# Reading a minibinder's interface with a Trypanosoma rhodanese domain

The binder covers a mostly helical surface of a rhodanese domain-containing protein from Trypanosoma, where phenylalanines and alanines form a nonpolar patch bordered by charged side chains. The binder has 71 residues and meets this surface with its second helix, its third helix and a loop that forms its tail.

Target sequence: MGQSTSYEELDRKRALNKFHMAALLKSKRSGKSENTFIVDVRDAFEVKRYGTIPFSVHIPSSEVRSAFRMSPTAFETKYKIRMPQASDKIVFFDQRHGRAATAVDVVEALGYRAATYFADGYNEWSKFTQGEQEEDL

Starting binder sequence: MRKLTAGERRRVRRRLDETSRRFIEALKAGRLTEAQKMRGFLRVLSLADALGDDELFQEVVDTIAPFDDSN

Folding the sequences together gives this model.
Amino acid sequence: MGQSTSYEELDRKRALNKFHMAALLKSKRSGKSENTFIVDVRDAFEVKRYGTIPFSVHIPSSEVRSAFRMSPTAFETKYKIRMPQASDKIVFFDQRHGRAATAVDVVEALGYRAATYFADGYNEWSKFTQGEQEEDL
Amino acid sequence: MRKLTAGERRRVRRRLDETSRRFIEALKAGRLTEAQKMRGFLRVLSLADALGDDELFQEVVDTIAPFDDSN
């Protein structure tokens, strides 16, 4: 079974770029990659002012440690999605990347084995998604 | 939305192969702006998605994404 490495197999050695993120979103729109979570760690003001990436959950960086220590029921009540399991893929993003990289370290210490971050950040993401992605030309 | 006929699938597969090859050649040549890179990538991904072949979709991602400046 010679499968190519997938974006769902991302490891900590390499952060995601905008192309990996676009592919992940395409996959999620097709109803796939449900065990990959996208987490916006910006503060509430940034999310309100600039919006967020589709399919993401907002967990401000200051809340990451406590959020990932919650019971599954408490997490779901607060964030409106199921709590990621330790083996699930988690992609953190920030306005650029600093808080996201820190969030990876935090959840790794809590036992999450497949956390990574979107290195280009929301700033780069917004530049090429403003005109919607349903049109390619 | 609609399922492709066998003929349509063969045509889409050929278009995917040709579009991917030309896009990769352009990436290697360094001639594309960032917007052109994303537009071309999404075009290739859309062709792969239309075929419904998850393995092929991932192969496209693995082949093309490393040509960005991430490495």

Nothing here comes from measurement; every structure and every effect on binding is predicted.

Each design is made from the template, the best binder so far, and compared with it. Replacements are carried forward only when their design becomes the template.

## The second and third helices

On the binder's second helix, Ala35 has no steady contact with the target, while Asp49 rests against target Lys26 and hydrogen-bonds to Ser30. Would you expect Ala35His + Asp49Gln to make a better or a worse binder?

A better one, by prediction, and it becomes the template. The binder shifts, Gln49 hydrogen-bonds to the backbone of target Lys26, and His35 grazes target Phe128. An amide can donate a hydrogen bond where a carboxylate cannot, which may help, though either replacement could be responsible.

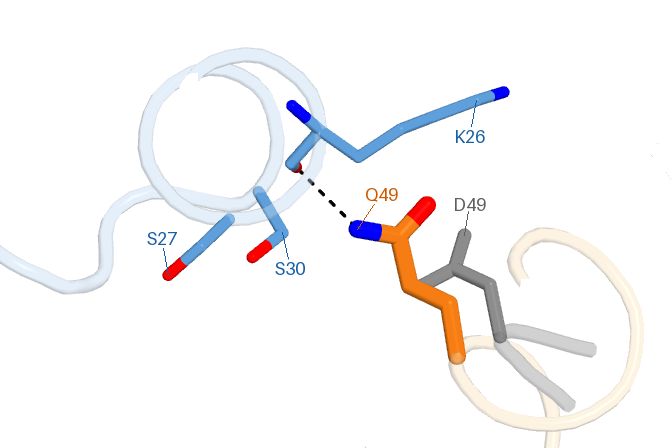
Asp49Gln beside target Lys26, Ser27 and Ser30, with the old side chain gray, the new one orange and the target's residues blue. The close-ups each come from a single predicted structure, whose polar contacts are dashed; the text goes by what most predictions agree on, which may be fewer bonds.

Binder Phe41, on the second helix, lies against target Phe19 and Ala23, and binder Ala65, on the third, against target His20. Does Phe41Leu + Ala65Leu bring about stronger binding than the template's?

No, predicted binding weakens. The binder sits differently, with Leu65 touching target His20, Ala23 and Leu24, while Leu41 has no lasting contact. The added nonpolar surface at 65 may not make up for the lost ring.

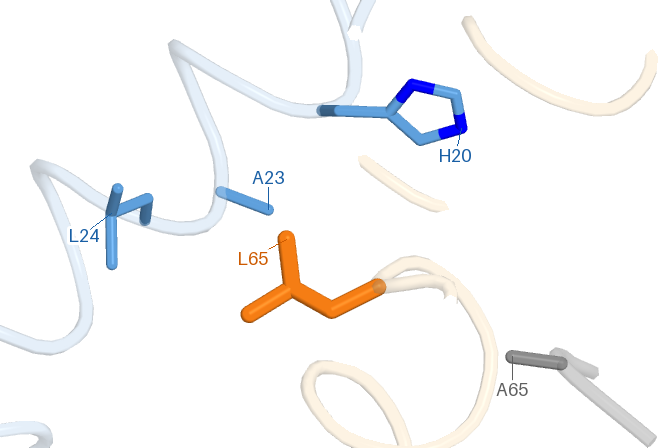
Ala65Leu near target His20, Ala23 and Leu24, with the old binder laid onto the new pose.

On the third helix, binder Phe57 touches target Ala23, and binder Ala65 touches target His20. Would you class Phe57Tyr + Ala65Asn as affinity-enhancing, affinity-reducing or neutral?

Strongly affinity-reducing, in the prediction. The binder cannot be placed reliably, so there are no new contacts to read. Both replacements add polar groups to nonpolar side chains, and burying those groups may be costly.

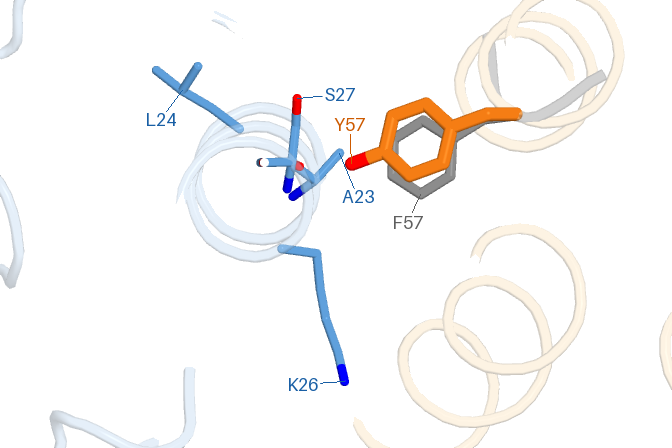
Phe57Tyr near target Ala23, Leu24, Lys26 and Ser27, with the variant laid onto the template's pose.

Ser46, on the binder's second helix, hydrogen-bonds to target Lys26, while Ile64, on its third, makes no steady contact. Does Ser46Asp + Ile64Val strengthen the binder's hold on the target?

Yes, the modelled hold is far stronger, and this design becomes the template. Asp46 forms a salt bridge with target Lys26, while Val64 still has no regular partner. Binder Pro66 gains a backbone hydrogen bond to target Asn17 and contact with Phe19, although binder Phe57 and Ala65 leave target Ala23 and His20. The new charge pair is the likeliest explanation, but a contribution from Val64 cannot be excluded.

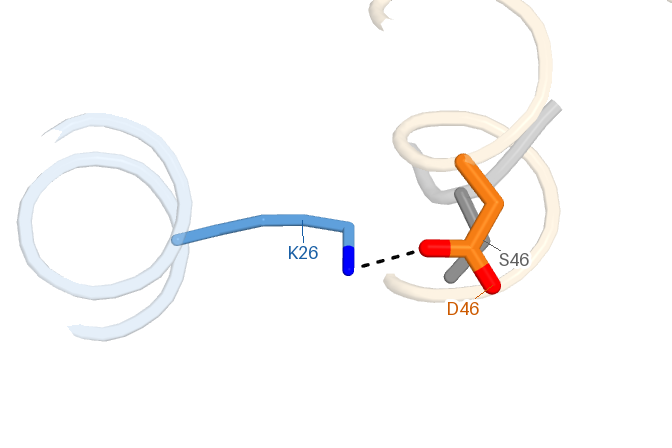
Ser46Asp beside target Lys26.

## The nonpolar patch and its flanking lysines

Binder Phe41 still covers target Phe19 and Ala23, and Pro66, in the binder's tail, meets target Asn17 and Phe19. Does Phe41Leu + Pro66Ser turn this into a better or a worse binder?

A worse binder is predicted. Leu41 keeps target Phe19 but loses Ala23, and Ser66 holds on to nothing steadily. A few contacts appear elsewhere, but thinner packing over the nonpolar patch probably outweighs them.

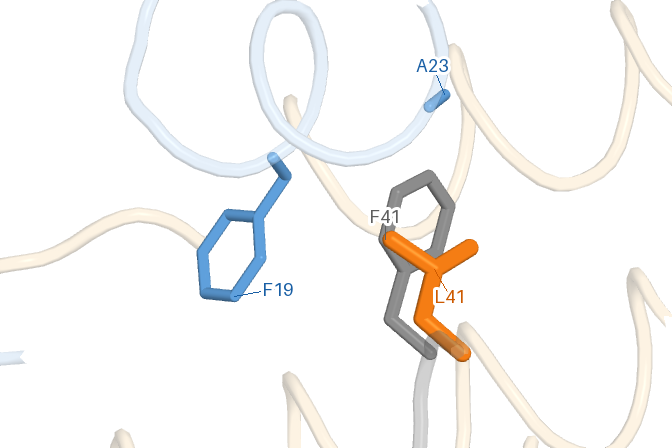
Phe41Leu beside target Phe19 and Ala23.

Binder His35 now leans on target Phe128, and binder Asp46 pairs with target Lys26. Does His35Arg + Asp46Ser give stronger binding than the template has?

No, computed binding weakens greatly. The binder shifts, Arg35 only brushes target Lys127 and Phe128, and Ser46 returns to a hydrogen bond with target Lys26. Losing the salt bridge is a plausible cause, and a positive arginine beside a target lysine may add to the cost.

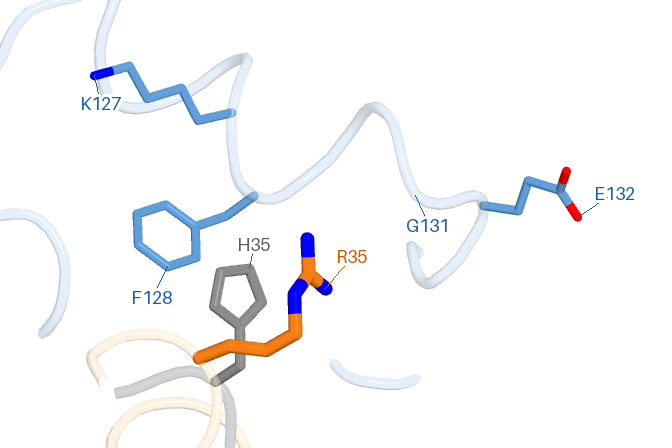
His35Arg near target Lys127, Phe128, Gly131 and Glu132.

Met38, on the binder's second helix, nestles among target Lys18, Phe19, Ala22 and Phe128. Asp68, in its tail, touches target Asn17 and Phe19 and forms a salt bridge with Lys18, close to the like-charged Asp120. Is Met38Lys + Asp68Glu affinity-enhancing, affinity-reducing or neutral?

It is predicted to reduce affinity. Lys38 bridges to target Glu132 and both touches Phe128 and bonds to its backbone, but abandons the methionine's other neighbours. Glu68 stays near target Asn17 and Asp120 while losing Lys18 and Phe19. The new charge pair seems a poor exchange for the old one and the nonpolar packing.

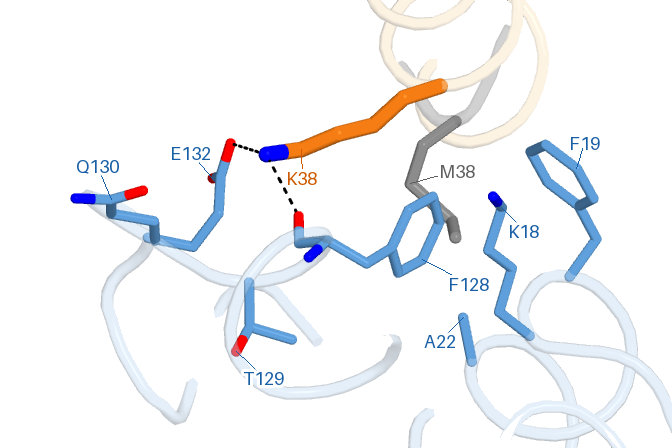
Met38Lys among target Lys18, Phe19, Ala22, Phe128 and Glu132.

Glu34, on the binder's second helix, pairs with target Lys18, touches Phe128 and lies near the like-charged Glu124. Binder Asp46 pairs with target Lys26. Does Glu34Asn + Asp46Gln tighten the binder's grip?

No, the predicted grip gets weaker. Asn34 hardly reaches target Lys18, and Gln46 only skims target Lys26 and Leu137. Neutral amides cannot form salt bridges, which probably explains the decline, though the two losses cannot be weighed separately.

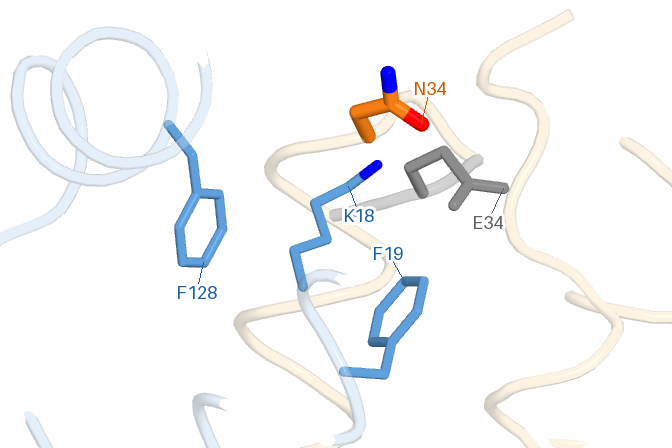
Glu34Asn near target Lys18, Phe19 and Phe128.

Glu59, on the binder's third helix, has no steady target partner, whereas binder Asp46 has its bridge to target Lys26. Would you judge Asp46Ser + Glu59Arg a better or a worse binder?

A far worse one, as modelled. No dependable arrangement of the complex emerges. The design removes an acid from beside target Lys26 and makes the binder more positive overall, and either change could be unwelcome at a site bordered by lysines.

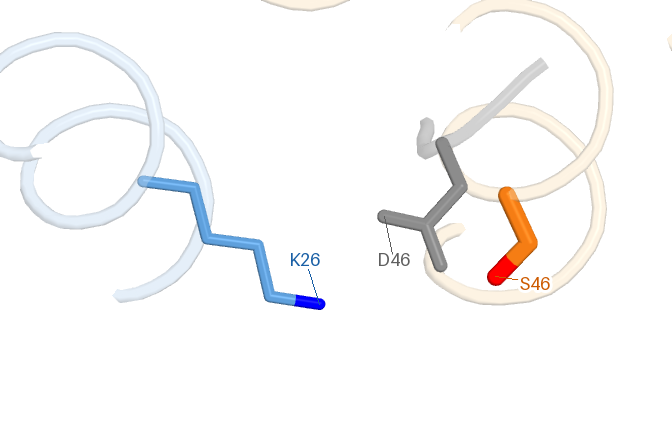
Asp46Ser beside target Lys26.

## The tail and its surroundings

Binder Gln49 lies along target Lys26 and bonds to its backbone, while binder Asp68 bridges to target Lys18 and touches Asn17 and Phe19. Does Gln49Glu + Asp68Phe produce stronger binding than the template's?

No, binding is expected to be much weaker. In a shifted pose, Glu49 gains a salt bridge to target Lys26 and a hydrogen bond to Ser30. Phe68 keeps only target Phe19, and binder Pro66 loses its contacts with target Asn17 and Phe19. Loosening the tail may cost more than a second acid at Lys26 returns.

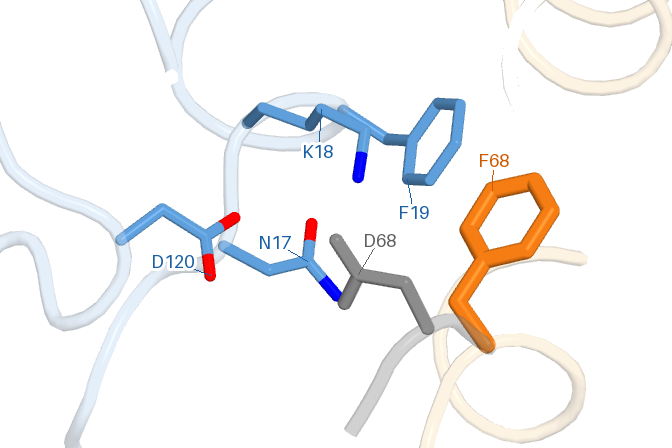
Asp68Phe near target Asn17, Lys18, Phe19 and Asp120.

Farther along the binder's tail, neither Asp69 nor Asn71 touches the target consistently. How would you classify Asp69Trp + Asn71Arg: affinity-enhancing, affinity-reducing or neutral?

Affinity-reducing, according to the prediction. Trp69 finds a new patch made of target Leu16, Lys89, Val91, Ala114 and Thr116, but Arg71 comes close to the positive target Arg14. The binder shifts, and its Pro66 leaves target Asn17 and Phe19. Repulsion or a displaced tail may outweigh the added surface.

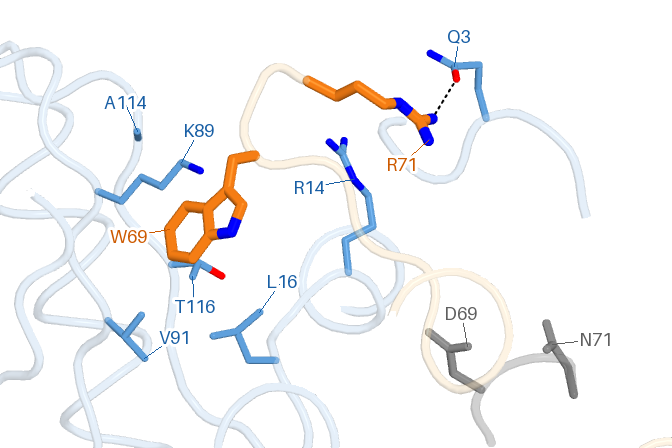
Asp69Trp + Asn71Arg near target Arg14, Leu16, Lys89, Val91, Ala114 and Thr116, with the old binder laid onto the new pose.

## The centre and rim of the interface

On the second helix, binder Phe41 rests on target Phe19 and Ala23, while its neighbour Leu42 just grazes target Ala22 and Lys26. Does Phe41Ala + Leu42Met strengthen the hold on the target?

No, the computed hold gets far weaker. Met42 settles against target Ala22 and Lys26, but Ala41 scarcely reaches target Phe19. The binder shifts, and its Glu34 and His35 come off target Phe128. As in both designs with leucine at 41, the missing ring is the likely problem.

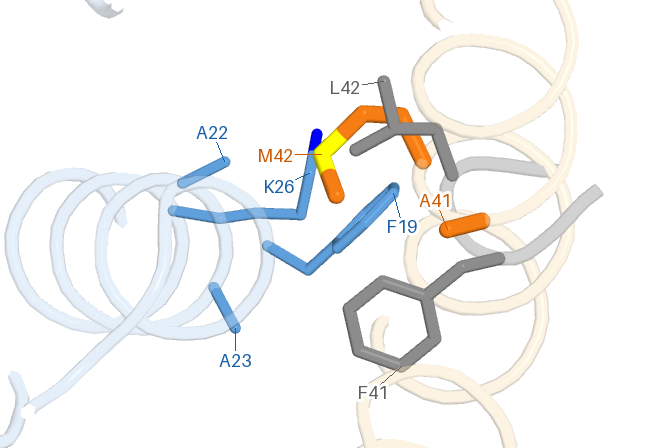
Phe41Ala + Leu42Met beside target Phe19, Ala22, Ala23 and Lys26.

Binder Leu42 has only that glancing contact with target Ala22 and Lys26, and Glu55, on the binder's third helix, has no steady contact. What is your assessment of Leu42Ser + Glu55Arg: a better or a worse binder?

A better binder is predicted, and it becomes the template. Ser42 hydrogen-bonds to target Lys26, while Arg55 finds no lasting partner. The pose shifts, bringing binder Phe57 onto target Ala23 and binder Val64 onto target Phe19, as binder Val61 leaves Ala23. A small hydroxyl may suit the lysine better than a loosely fitting leucine, although Arg55 could contribute indirectly.

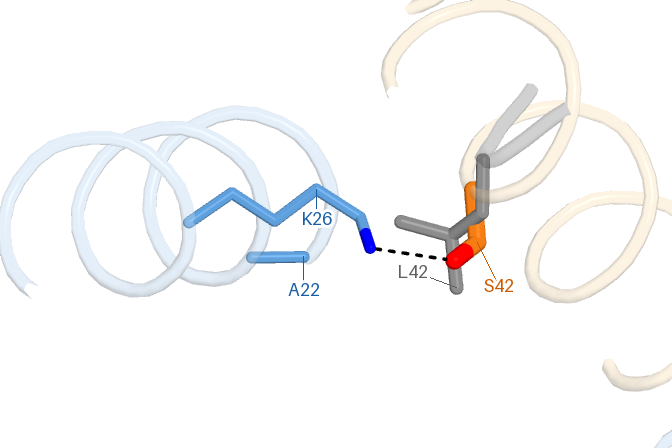
Leu42Ser beside target Ala22 and Lys26.

Binder Val64 now sits against target Phe19, while Gln36, on the binder's second helix, has no regular contact. Does Gln36Phe + Val64Lys bring stronger binding than the new template's?

No, predicted binding falls sharply. The binder's position is too uncertain to show why. One possibility is that lysine at 64, unlike isoleucine or valine, puts an unwelcome charge by the target's Phe19 ring and positive Lys18.

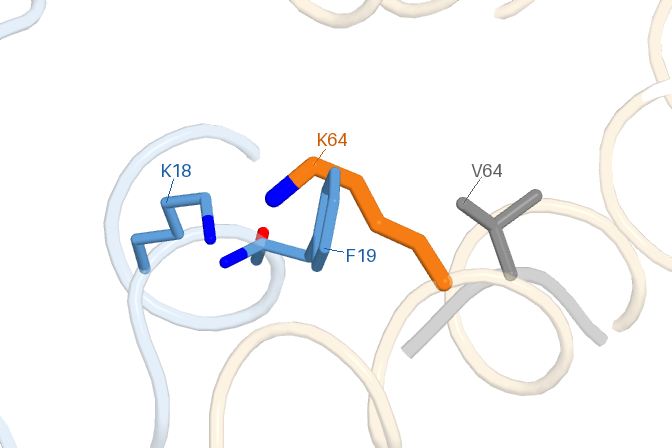
Val64Lys near target Lys18 and Phe19, with the variant laid onto the template's pose.

Binder Asp46 and Asp68 form salt bridges with target Lys26 and Lys18, respectively. Would you call Asp46Gln + Asp68Thr affinity-enhancing, affinity-reducing or neutral?

Affinity-reducing by a wide margin, as computed. No trustworthy pose is found. Both replacements take a negative partner away from a target lysine, so the binder probably loses anchoring at the helix and the tail together.

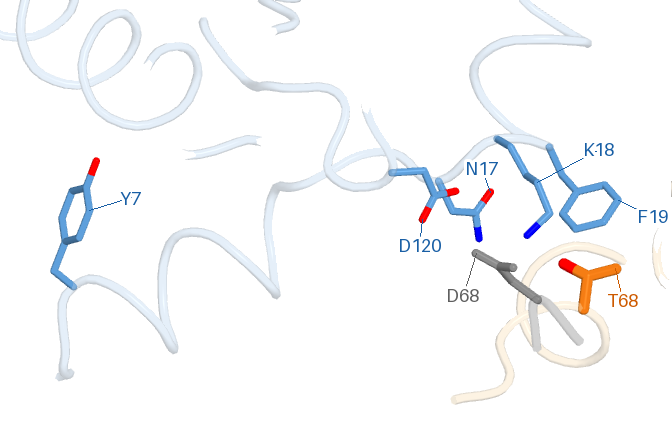
Asp68Thr near target Asn17, Lys18, Phe19 and Asp120.

Asp54, on the binder's third helix, bridges to target Lys32, and Ser70, in its tail, hydrogen-bonds to target Lys18 and Glu124. Does Asp54Leu + Ser70Pro make the binder hold on more firmly?

No, the modelled hold is much weaker. The complex cannot be drawn with confidence, so the reason must be inferred from chemistry. Leucine cannot pair with a charge, and proline removes the hydroxyl while restricting the tail's backbone.

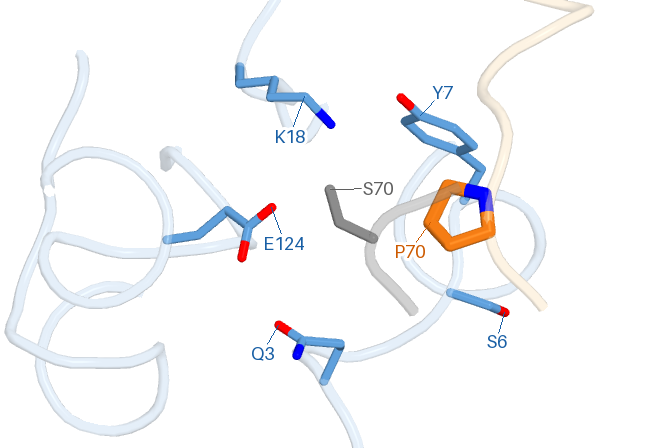
Ser70Pro near target Tyr7, Lys18 and Glu124, with the variant laid onto the template's pose.

## The whole interface

The best design overall carries Ala35His + Leu42Ser + Ser46Asp + Asp49Gln + Glu55Arg + Ile64Val. It is predicted to bind far better than the starting binder, and its interface is modelled with confidence.

Final binder sequence: MRKLTAGERRRVRRRLDETSRRFIEALKAGRLTEHQKMRGFSRVLDLAQALGDDRLFQEVVDTVAPFDDSN

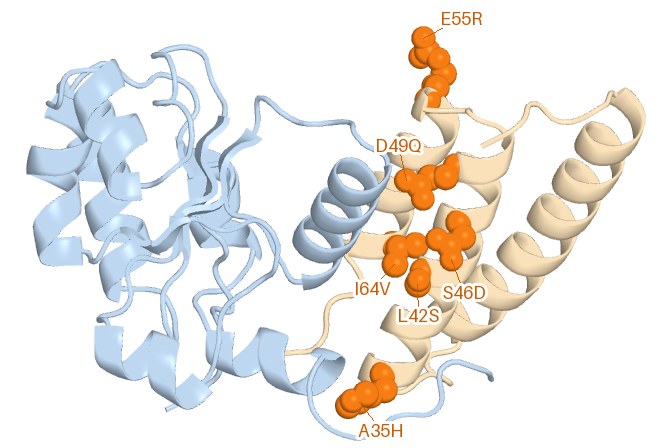
The whole final complex, with the target pale blue, the binder pale orange and the side chains that differ from the start as orange spheres.

Because the replacements come in pairs, preferences at single positions are inferences. The predictions favor nonpolar cover for target Phe19, Ala22, Ala23 and Phe128. In the binder, this means methionine at 38 and phenylalanine at 41, supported by His35, Leu45, Phe57 and the small Val64 and Ala65.

Around that patch, they favor acids facing the target's lysines. The best supported is binder Asp46 at target Lys26, since every design that removes it is predicted to bind less well. Binder Ser42 and Gln49 add neutral hydrogen bonds to the same residue. Binder Glu34 and Asp68 pair with target Lys18, helped by binder Ser70, and binder Asp54 pairs with target Lys32.

The predictions argue against shrinking the ring at 41, neutralizing those acids, or putting polar or charged groups into the nonpolar contacts at 38, 57, 64 and 65. They also discourage placing positive side chains beside the target's own, and adding bulk to the tail at the expense of its contacts with target Asn17, Lys18 and Phe19.